Nanobody variants against a HicB-like antitoxin

The nanobody covers a mixed surface on its target, a HicB-like antitoxin domain-containing protein: an aromatic stretch of sheet beside a partly hydrophobic helix, with acidic residues around the rim. All structures and binding outcomes here are computed predictions, not experimental measurements.

Target sequence: MKNYRFSVVIEKDRDGYFAFCPELQGCYTQGDTYEEALENVEDAISLHVKDILEAGEELPEVEFISLTSLEVAV

Starting nanobody: EVQLVESGGGLVQPGGSLRLSCAASGFSFSISTMSWVRQAPGKGLEWIGRIFVGKATKYNPSLKSLVTISRDNSKNTLYLQMNSLRAEDTATYYCARGDPYQPPEPMAFDIWGQGTTVTVSS

Co-folded model of the target and the binder:
């Protein structure tokens, strides 16, 4: 068993919580609570990783991910 | 080749139930976001709902109480359970694969099935 580390972004909107992993294409889900969304995206990540490894492919190599805020005048 | 094939449509009485199936092939079904969409005769497309990678779902609020979307990754099959059917639910029902290169939007699909027709009539 090997552990992998992935980034997760969770957004709240009117419909609940949306969660995604920016390192994995198409890896997103939702939940009714923050905790549910986090659990669901962990499961989605696991499915993506299993699919990549079973195909003999390499996991994405991302050196750095940052979240920041910018103020824009319009 | 990538293919989605719907089945299970037919004639059903008002108040009845029906389960539609969508057989997927040619792609990694287990990591694909999948949706159901319908089109009533002479109307536009109406998004029914989506199932994410795993078990999480999101539904069109107007249909949420009437439908359940599920998937069986071992059979590469997507399901739509419909209950308490009404005449207005008469439509062609399509399954669709969410475009993996776009954010999840109700109508952002890259592959569609041919559809299966459901008729709700006395």

Numbering runs sequentially along each chain, not by an antibody scheme. In the starting model, CDR1 meets the target helix around Asp51, CDR2 spans that helix and the target strand from Tyr28 to Gln30, and CDR3 reaches target Phe18, Gln25 and Tyr28. Each variant is made from the parent sequence, the best nanobody so far.

1. The Ile31Leu, Thr33Asp and Tyr101His variant is predicted to be detrimental. In the parent, Ile31 lies against target Leu47, His48 and Asp51, Thr33 against target Tyr28, and Tyr101 against target Gln25. The variant has no reliable pose. Burying a carboxylate beside an aromatic ring could be costly, but the three effects cannot be separated.

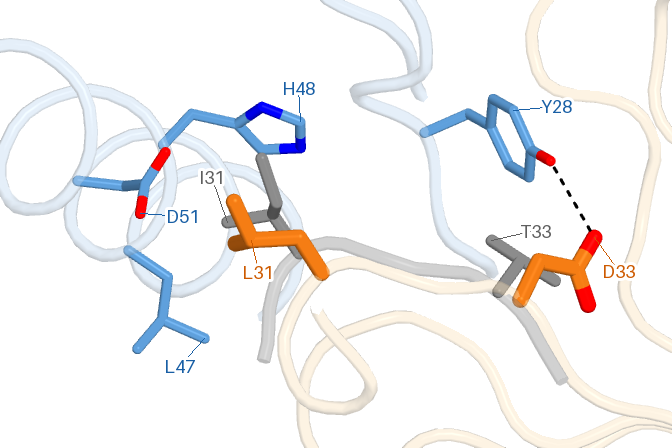
Ile31Leu and Thr33Asp near target Tyr28, Leu47, His48 and Asp51, with old side chains gray, new ones orange and target residues blue. In every panel, a dashed line is a polar contact in that particular model; the text follows the consensus of the predictions, so the two can differ.

2. Following Ser28Tyr, the complex shows severely impaired binding in the model. This CDR1 serine hydrogen-bonds to target Asp51, and with tyrosine the nanobody cannot be placed confidently. A hydroxyl carried on a long, rigid ring probably cannot stand in for serine's.

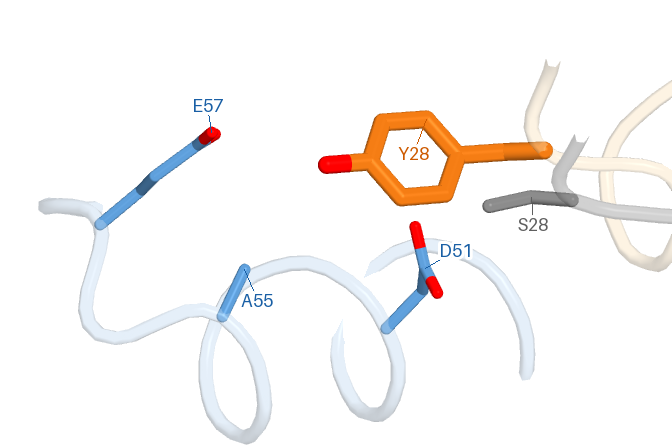
Ser28Tyr with target Asp51, Ala55 and Glu57.

3. The computed interface for Phe52Ser with Ala56Ser, both in CDR2, is far worse than the parent's. Phe52 covers target Tyr28, Thr29 and Gln30, whereas Ala56 only grazes target Thr29, Gln30 and Asn40. No dependable pose emerges. Losing the ring is the likelier cause, though neither mutation is tested alone.

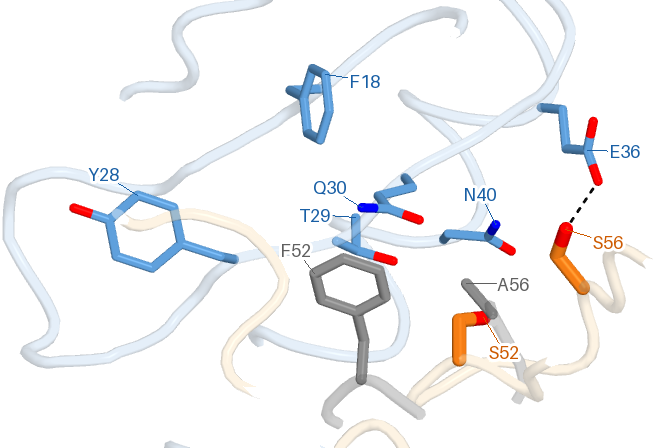
Phe52Ser and Ala56Ser with target Tyr28, Thr29, Gln30 and Asn40.

4. Predicted binding by the Ile31Asp, Tyr101Asp and Pro104Arg variant resembles that of the parent sequence, which stays. Asp31 loses target Leu47 and sits near the like-charged Asp51, Asp101 only brushes target Gln25, and Arg104 forms a salt bridge with target Glu11. Hydrogen bonds from binder Ser28 and Pro100 give way to others from Ser30, Thr33 and Lys58. Gains and losses may cancel.

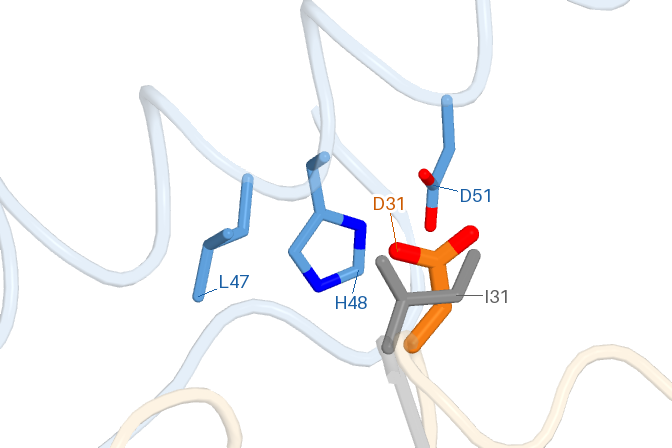
Ile31Asp with target Leu47, His48 and Asp51.

5. Pro104Arg alone is predicted to be beneficial and is carried forward. The CDR3 proline rests on target Phe18 and Tyr28; arginine keeps the Phe18 contact and pairs with target Glu11. Target Tyr28 now meets binder Pro103 and hydrogen-bonds to binder Thr33. Arginine seems suited to an aromatic patch with an acid at its edge, and the two aspartates together presumably masked this gain in variant 4.

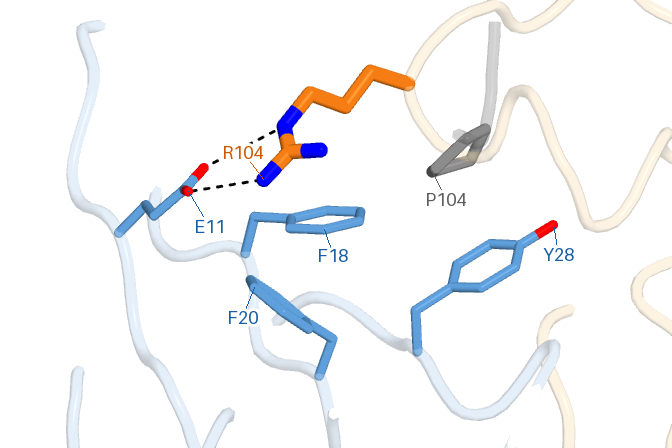
Pro104Arg with target Glu11, Phe18, Phe20 and Tyr28.

6. Following Val53Met, modelled binding is impaired. The CDR2 valine touches both Ala44 and Leu47 on the target helix, while methionine keeps only Ala44. A new hydrogen bond from binder Lys58 to the target Asp15 backbone does not compensate. A compact, branched side chain probably fits this spot better than a long, flexible one.

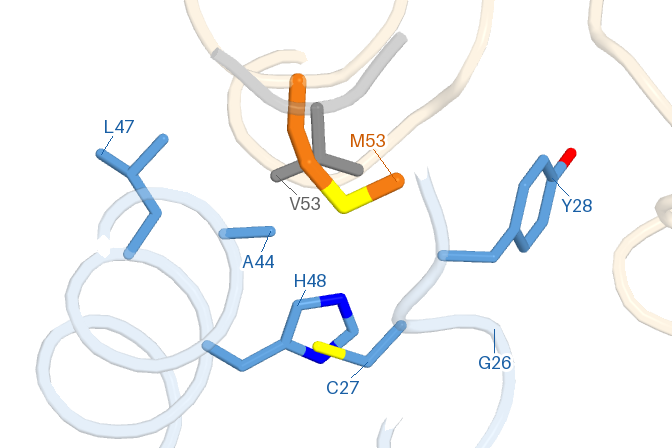
Val53Met with target Tyr28, Ala44, Leu47 and His48.

7. The interface for Phe52Tyr with Gly98Asn is predicted to be better than the parent's, and both mutations are kept. Tyr52 covers target Tyr28, Thr29 and Gln30 as phenylalanine does, and Asn98 in CDR3 skims target Tyr28, where glycine has no steady contact. Meanwhile binder Thr33 loses its hydrogen bond and Arg104 leaves target Phe18. These contacts do not explain the gain.

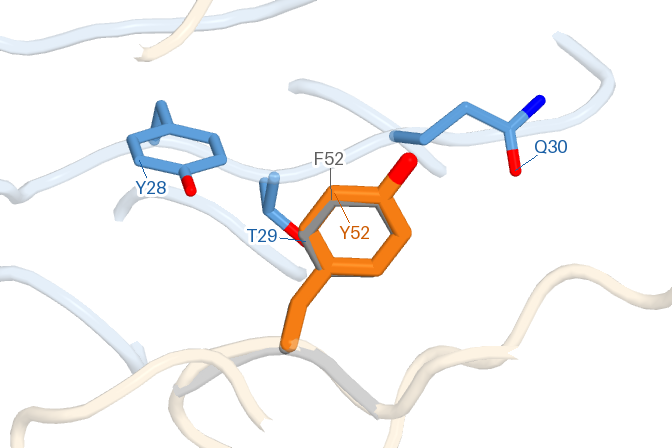
Phe52Tyr with target Tyr28, Thr29 and Gln30.

8. Predicted binding by the Ile31Tyr variant trails the parent's by a wide margin. Tyrosine keeps target His48 and Asp51 and hydrogen-bonds to the target Ile52 backbone, but gives up Leu47. Binder Ser28 and Pro100 lose their hydrogen bonds, Ser30 and Thr33 gain others, and Arg104 returns to target Phe18. The reshuffling suggests that the ring fits only by shifting the loops unfavorably.

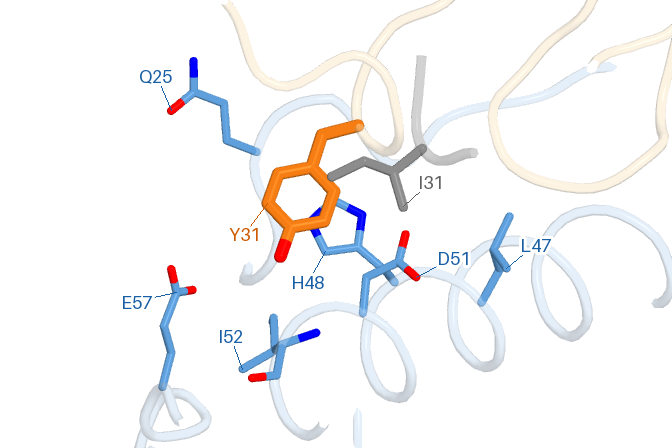
Ile31Tyr with target Leu47, His48, Asp51 and Ile52.

9. The Ser30Ile, Ile31Arg and Tyr101Thr variant is computed to be beneficial and becomes the parent sequence. Arg31 retains target His48 and Asp51, trades Leu47 for Ile52, and forms salt bridges with target Asp51 and Glu57. Ile30 settles onto target Leu47 and Asp51, which serine hardly reaches, and binder Val53 adds target His48. Thr101 only grazes target Gln25, which loses its hydrogen bond to the binder's Pro100 backbone. Plausibly Ile30 takes over the hydrophobic role while Arg31 engages the acids, but no single mutation can be credited.

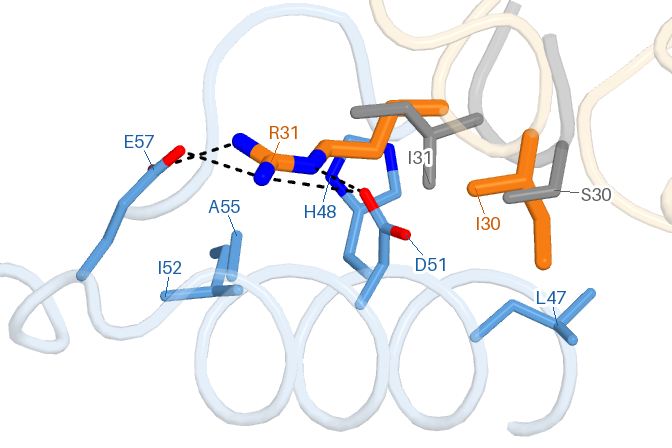
Ile31Arg and Ser30Ile with target Leu47, His48, Asp51, Ile52 and Glu57.

10. Following Arg31Gln, Thr33Glu and Tyr52Asn, predicted binding is greatly impaired. In the current parent, Arg31 makes its salt bridges, Thr33 touches target Tyr28, and Tyr52 both covers the strand and hydrogen-bonds to target Gln30. The variant has no trustworthy pose, perhaps because it weakens the hold on helix and strand at once.

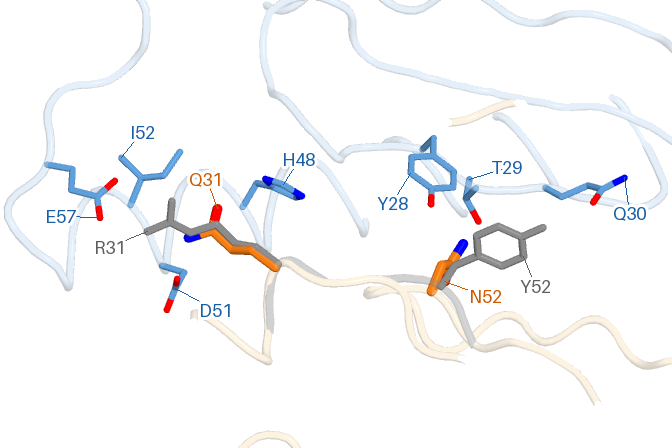
Arg31Gln and Tyr52Asn laid onto the parent's pose, with target Tyr28, Gln30, Asp51 and Glu57.

11. The modelled interface for Tyr52Val is worse than the parent's. Valine keeps target Thr29 but loses the packing against target Tyr28 and Gln30, along with tyrosine's hydrogen bond. Binder Arg50 bonds to Gln30 instead, without making up the difference. This single change suggests that the strand needs the breadth of a ring, beyond simple hydrophobicity.

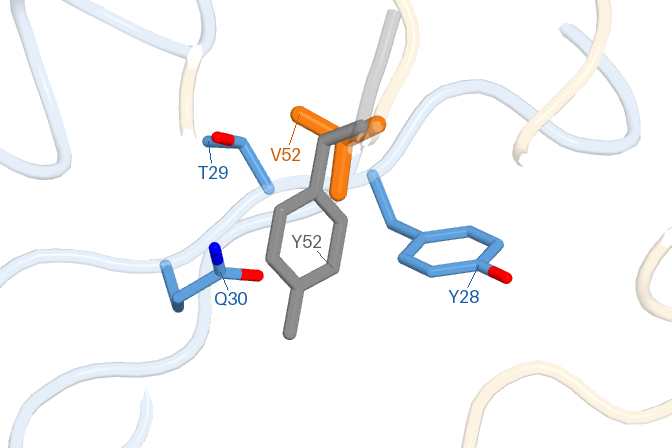
Tyr52Val with target Tyr28, Thr29 and Gln30.

12. Binding by the Tyr52Arg and Thr101Asp variant is expected to fall far short of the parent's. It cannot be positioned with confidence, so its contacts are unknown. Thr101 has only a glancing contact with target Gln25, so suspicion falls on replacing the ring over the target strand with a flexible, charged chain.

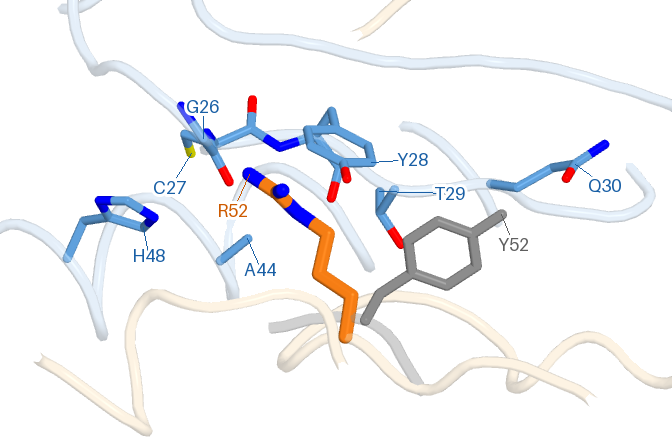
Tyr52Arg laid onto the parent's pose, with target Tyr28, Thr29, Gln30 and Ala44.

13. The Ser28Asp and Pro100Ala variant is predicted to be detrimental. Asp28 replaces a hydrogen bond to target Asp51 with a nearby like charge. Position 100 stays marginal, with proline brushing target Gln25 and Gly26, and alanine Gly26 and Tyr28. Binder Ile30 loses target Leu47, while Pro103 gains target Phe18. Repulsion at CDR1 is a reasonable, though unisolated, explanation.

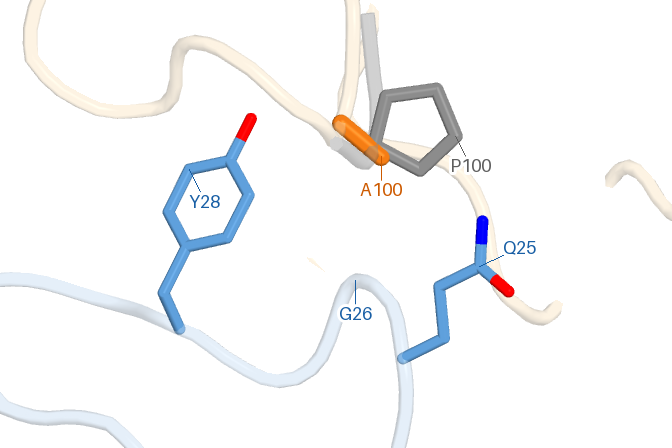
Pro100Ala with target Gln25, Gly26 and Tyr28.

14. Following Ser28Arg and Tyr52Phe, computed binding is essentially unchanged, and the parent sequence stays. Arg28 turns the hydrogen bond with target Asp51 into a salt bridge. Phe52 preserves the strand packing without the bond to target Gln30, and binder Thr33 regains its bond to target Tyr28. The mutations may each be neutral or may offset one another.

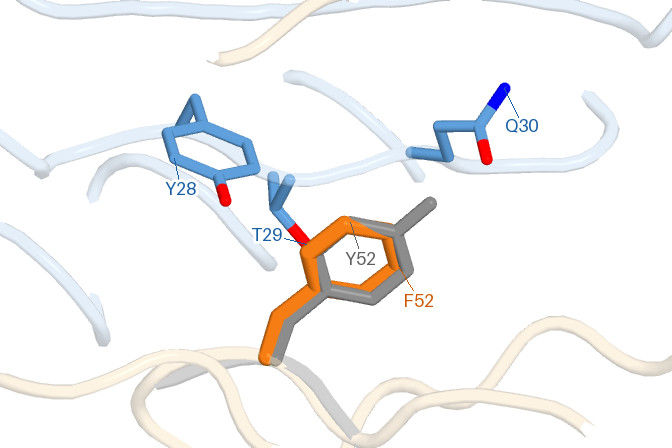
Tyr52Phe with target Tyr28, Thr29 and Gln30.

15. The predicted interface for Tyr52Ile, Pro103Val and Arg104Asn is much worse than the parent's. The variant removes the ring over the strand, the proline against target Tyr28, and the arginine that pairs with target Glu11 and now lies on target Phe18 and Phe20. No reliable pose remains, and any of these losses could contribute.

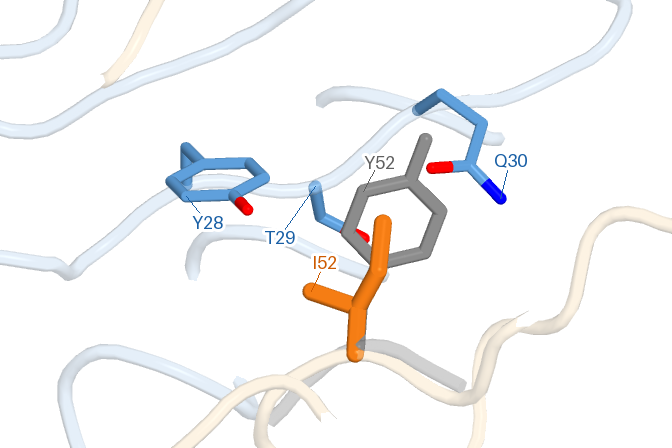
Tyr52Ile with target Tyr28, Thr29 and Gln30.

16. Modelled binding by the Ser28Val, Arg31His and Pro100Gln variant lags far behind the parent's. Val28 cannot keep serine's hydrogen bond to target Asp51. His31 touches and hydrogen-bonds to target His48 and Asp51, but lacks arginine's salt bridges and its contact with target Ile52. Gln100, like proline, only skims target Gln25 and Gly26, and binder Val53 loses target Leu47 and His48. The damage therefore appears to center on the helix.

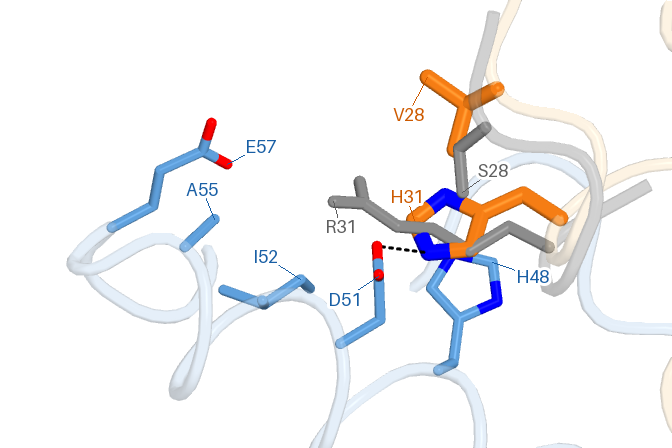
Arg31His and Ser28Val with target His48, Asp51, Ile52 and Glu57.

The best design is variant 9, which carries Ser30Ile, Ile31Arg, Phe52Tyr, Gly98Asn, Tyr101Thr and Pro104Arg. Its interface is confidently modelled, and its predicted binding is far better than the starting nanobody's.

Final sequence: EVQLVESGGGLVQPGGSLRLSCAASGFSFIRSTMSWVRQAPGKGLEWIGRIYVGKATKYNPSLKSLVTISRDNSKNTLYLQMNSLRAEDTATYYCARNDPTQPREPMAFDIWGQGTTVTVSS

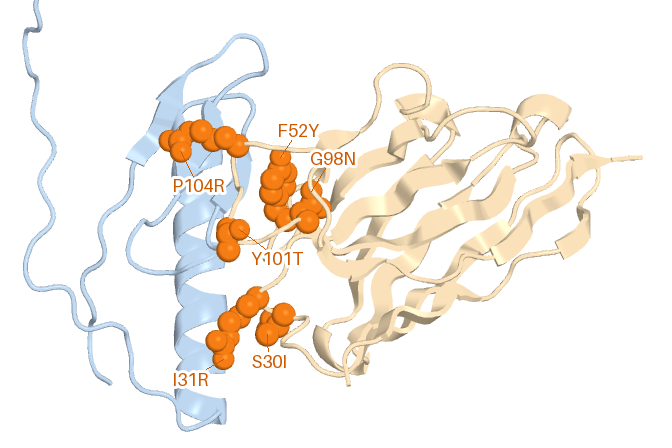
The whole final complex, with the target pale blue, the binder pale orange and side chains that differ from the start as orange spheres.

The predictions favor a binder with an aromatic ring over the target strand and positive charge toward the acidic rim. Binder position 52 does best as tyrosine or phenylalanine, spanning target Tyr28 to Gln30. Arginine at 104, paired with target Glu11, is the one gain shown by a single mutation. Against the helix, the models favor a compact valine at 53 and, on evidence from a combined change, isoleucine at 30 on target Leu47 with arginine at 31 reaching target Asp51 and Glu57. Binder position 28 suits a partner for Asp51, either serine or apparently arginine.

The predictions disfavor non-aromatic residues at binder position 52, tyrosine at 28 or 31, and methionine at 53. Acidic side chains at 28, 31 and 33 also look unhelpful, although each appears only alongside other mutations.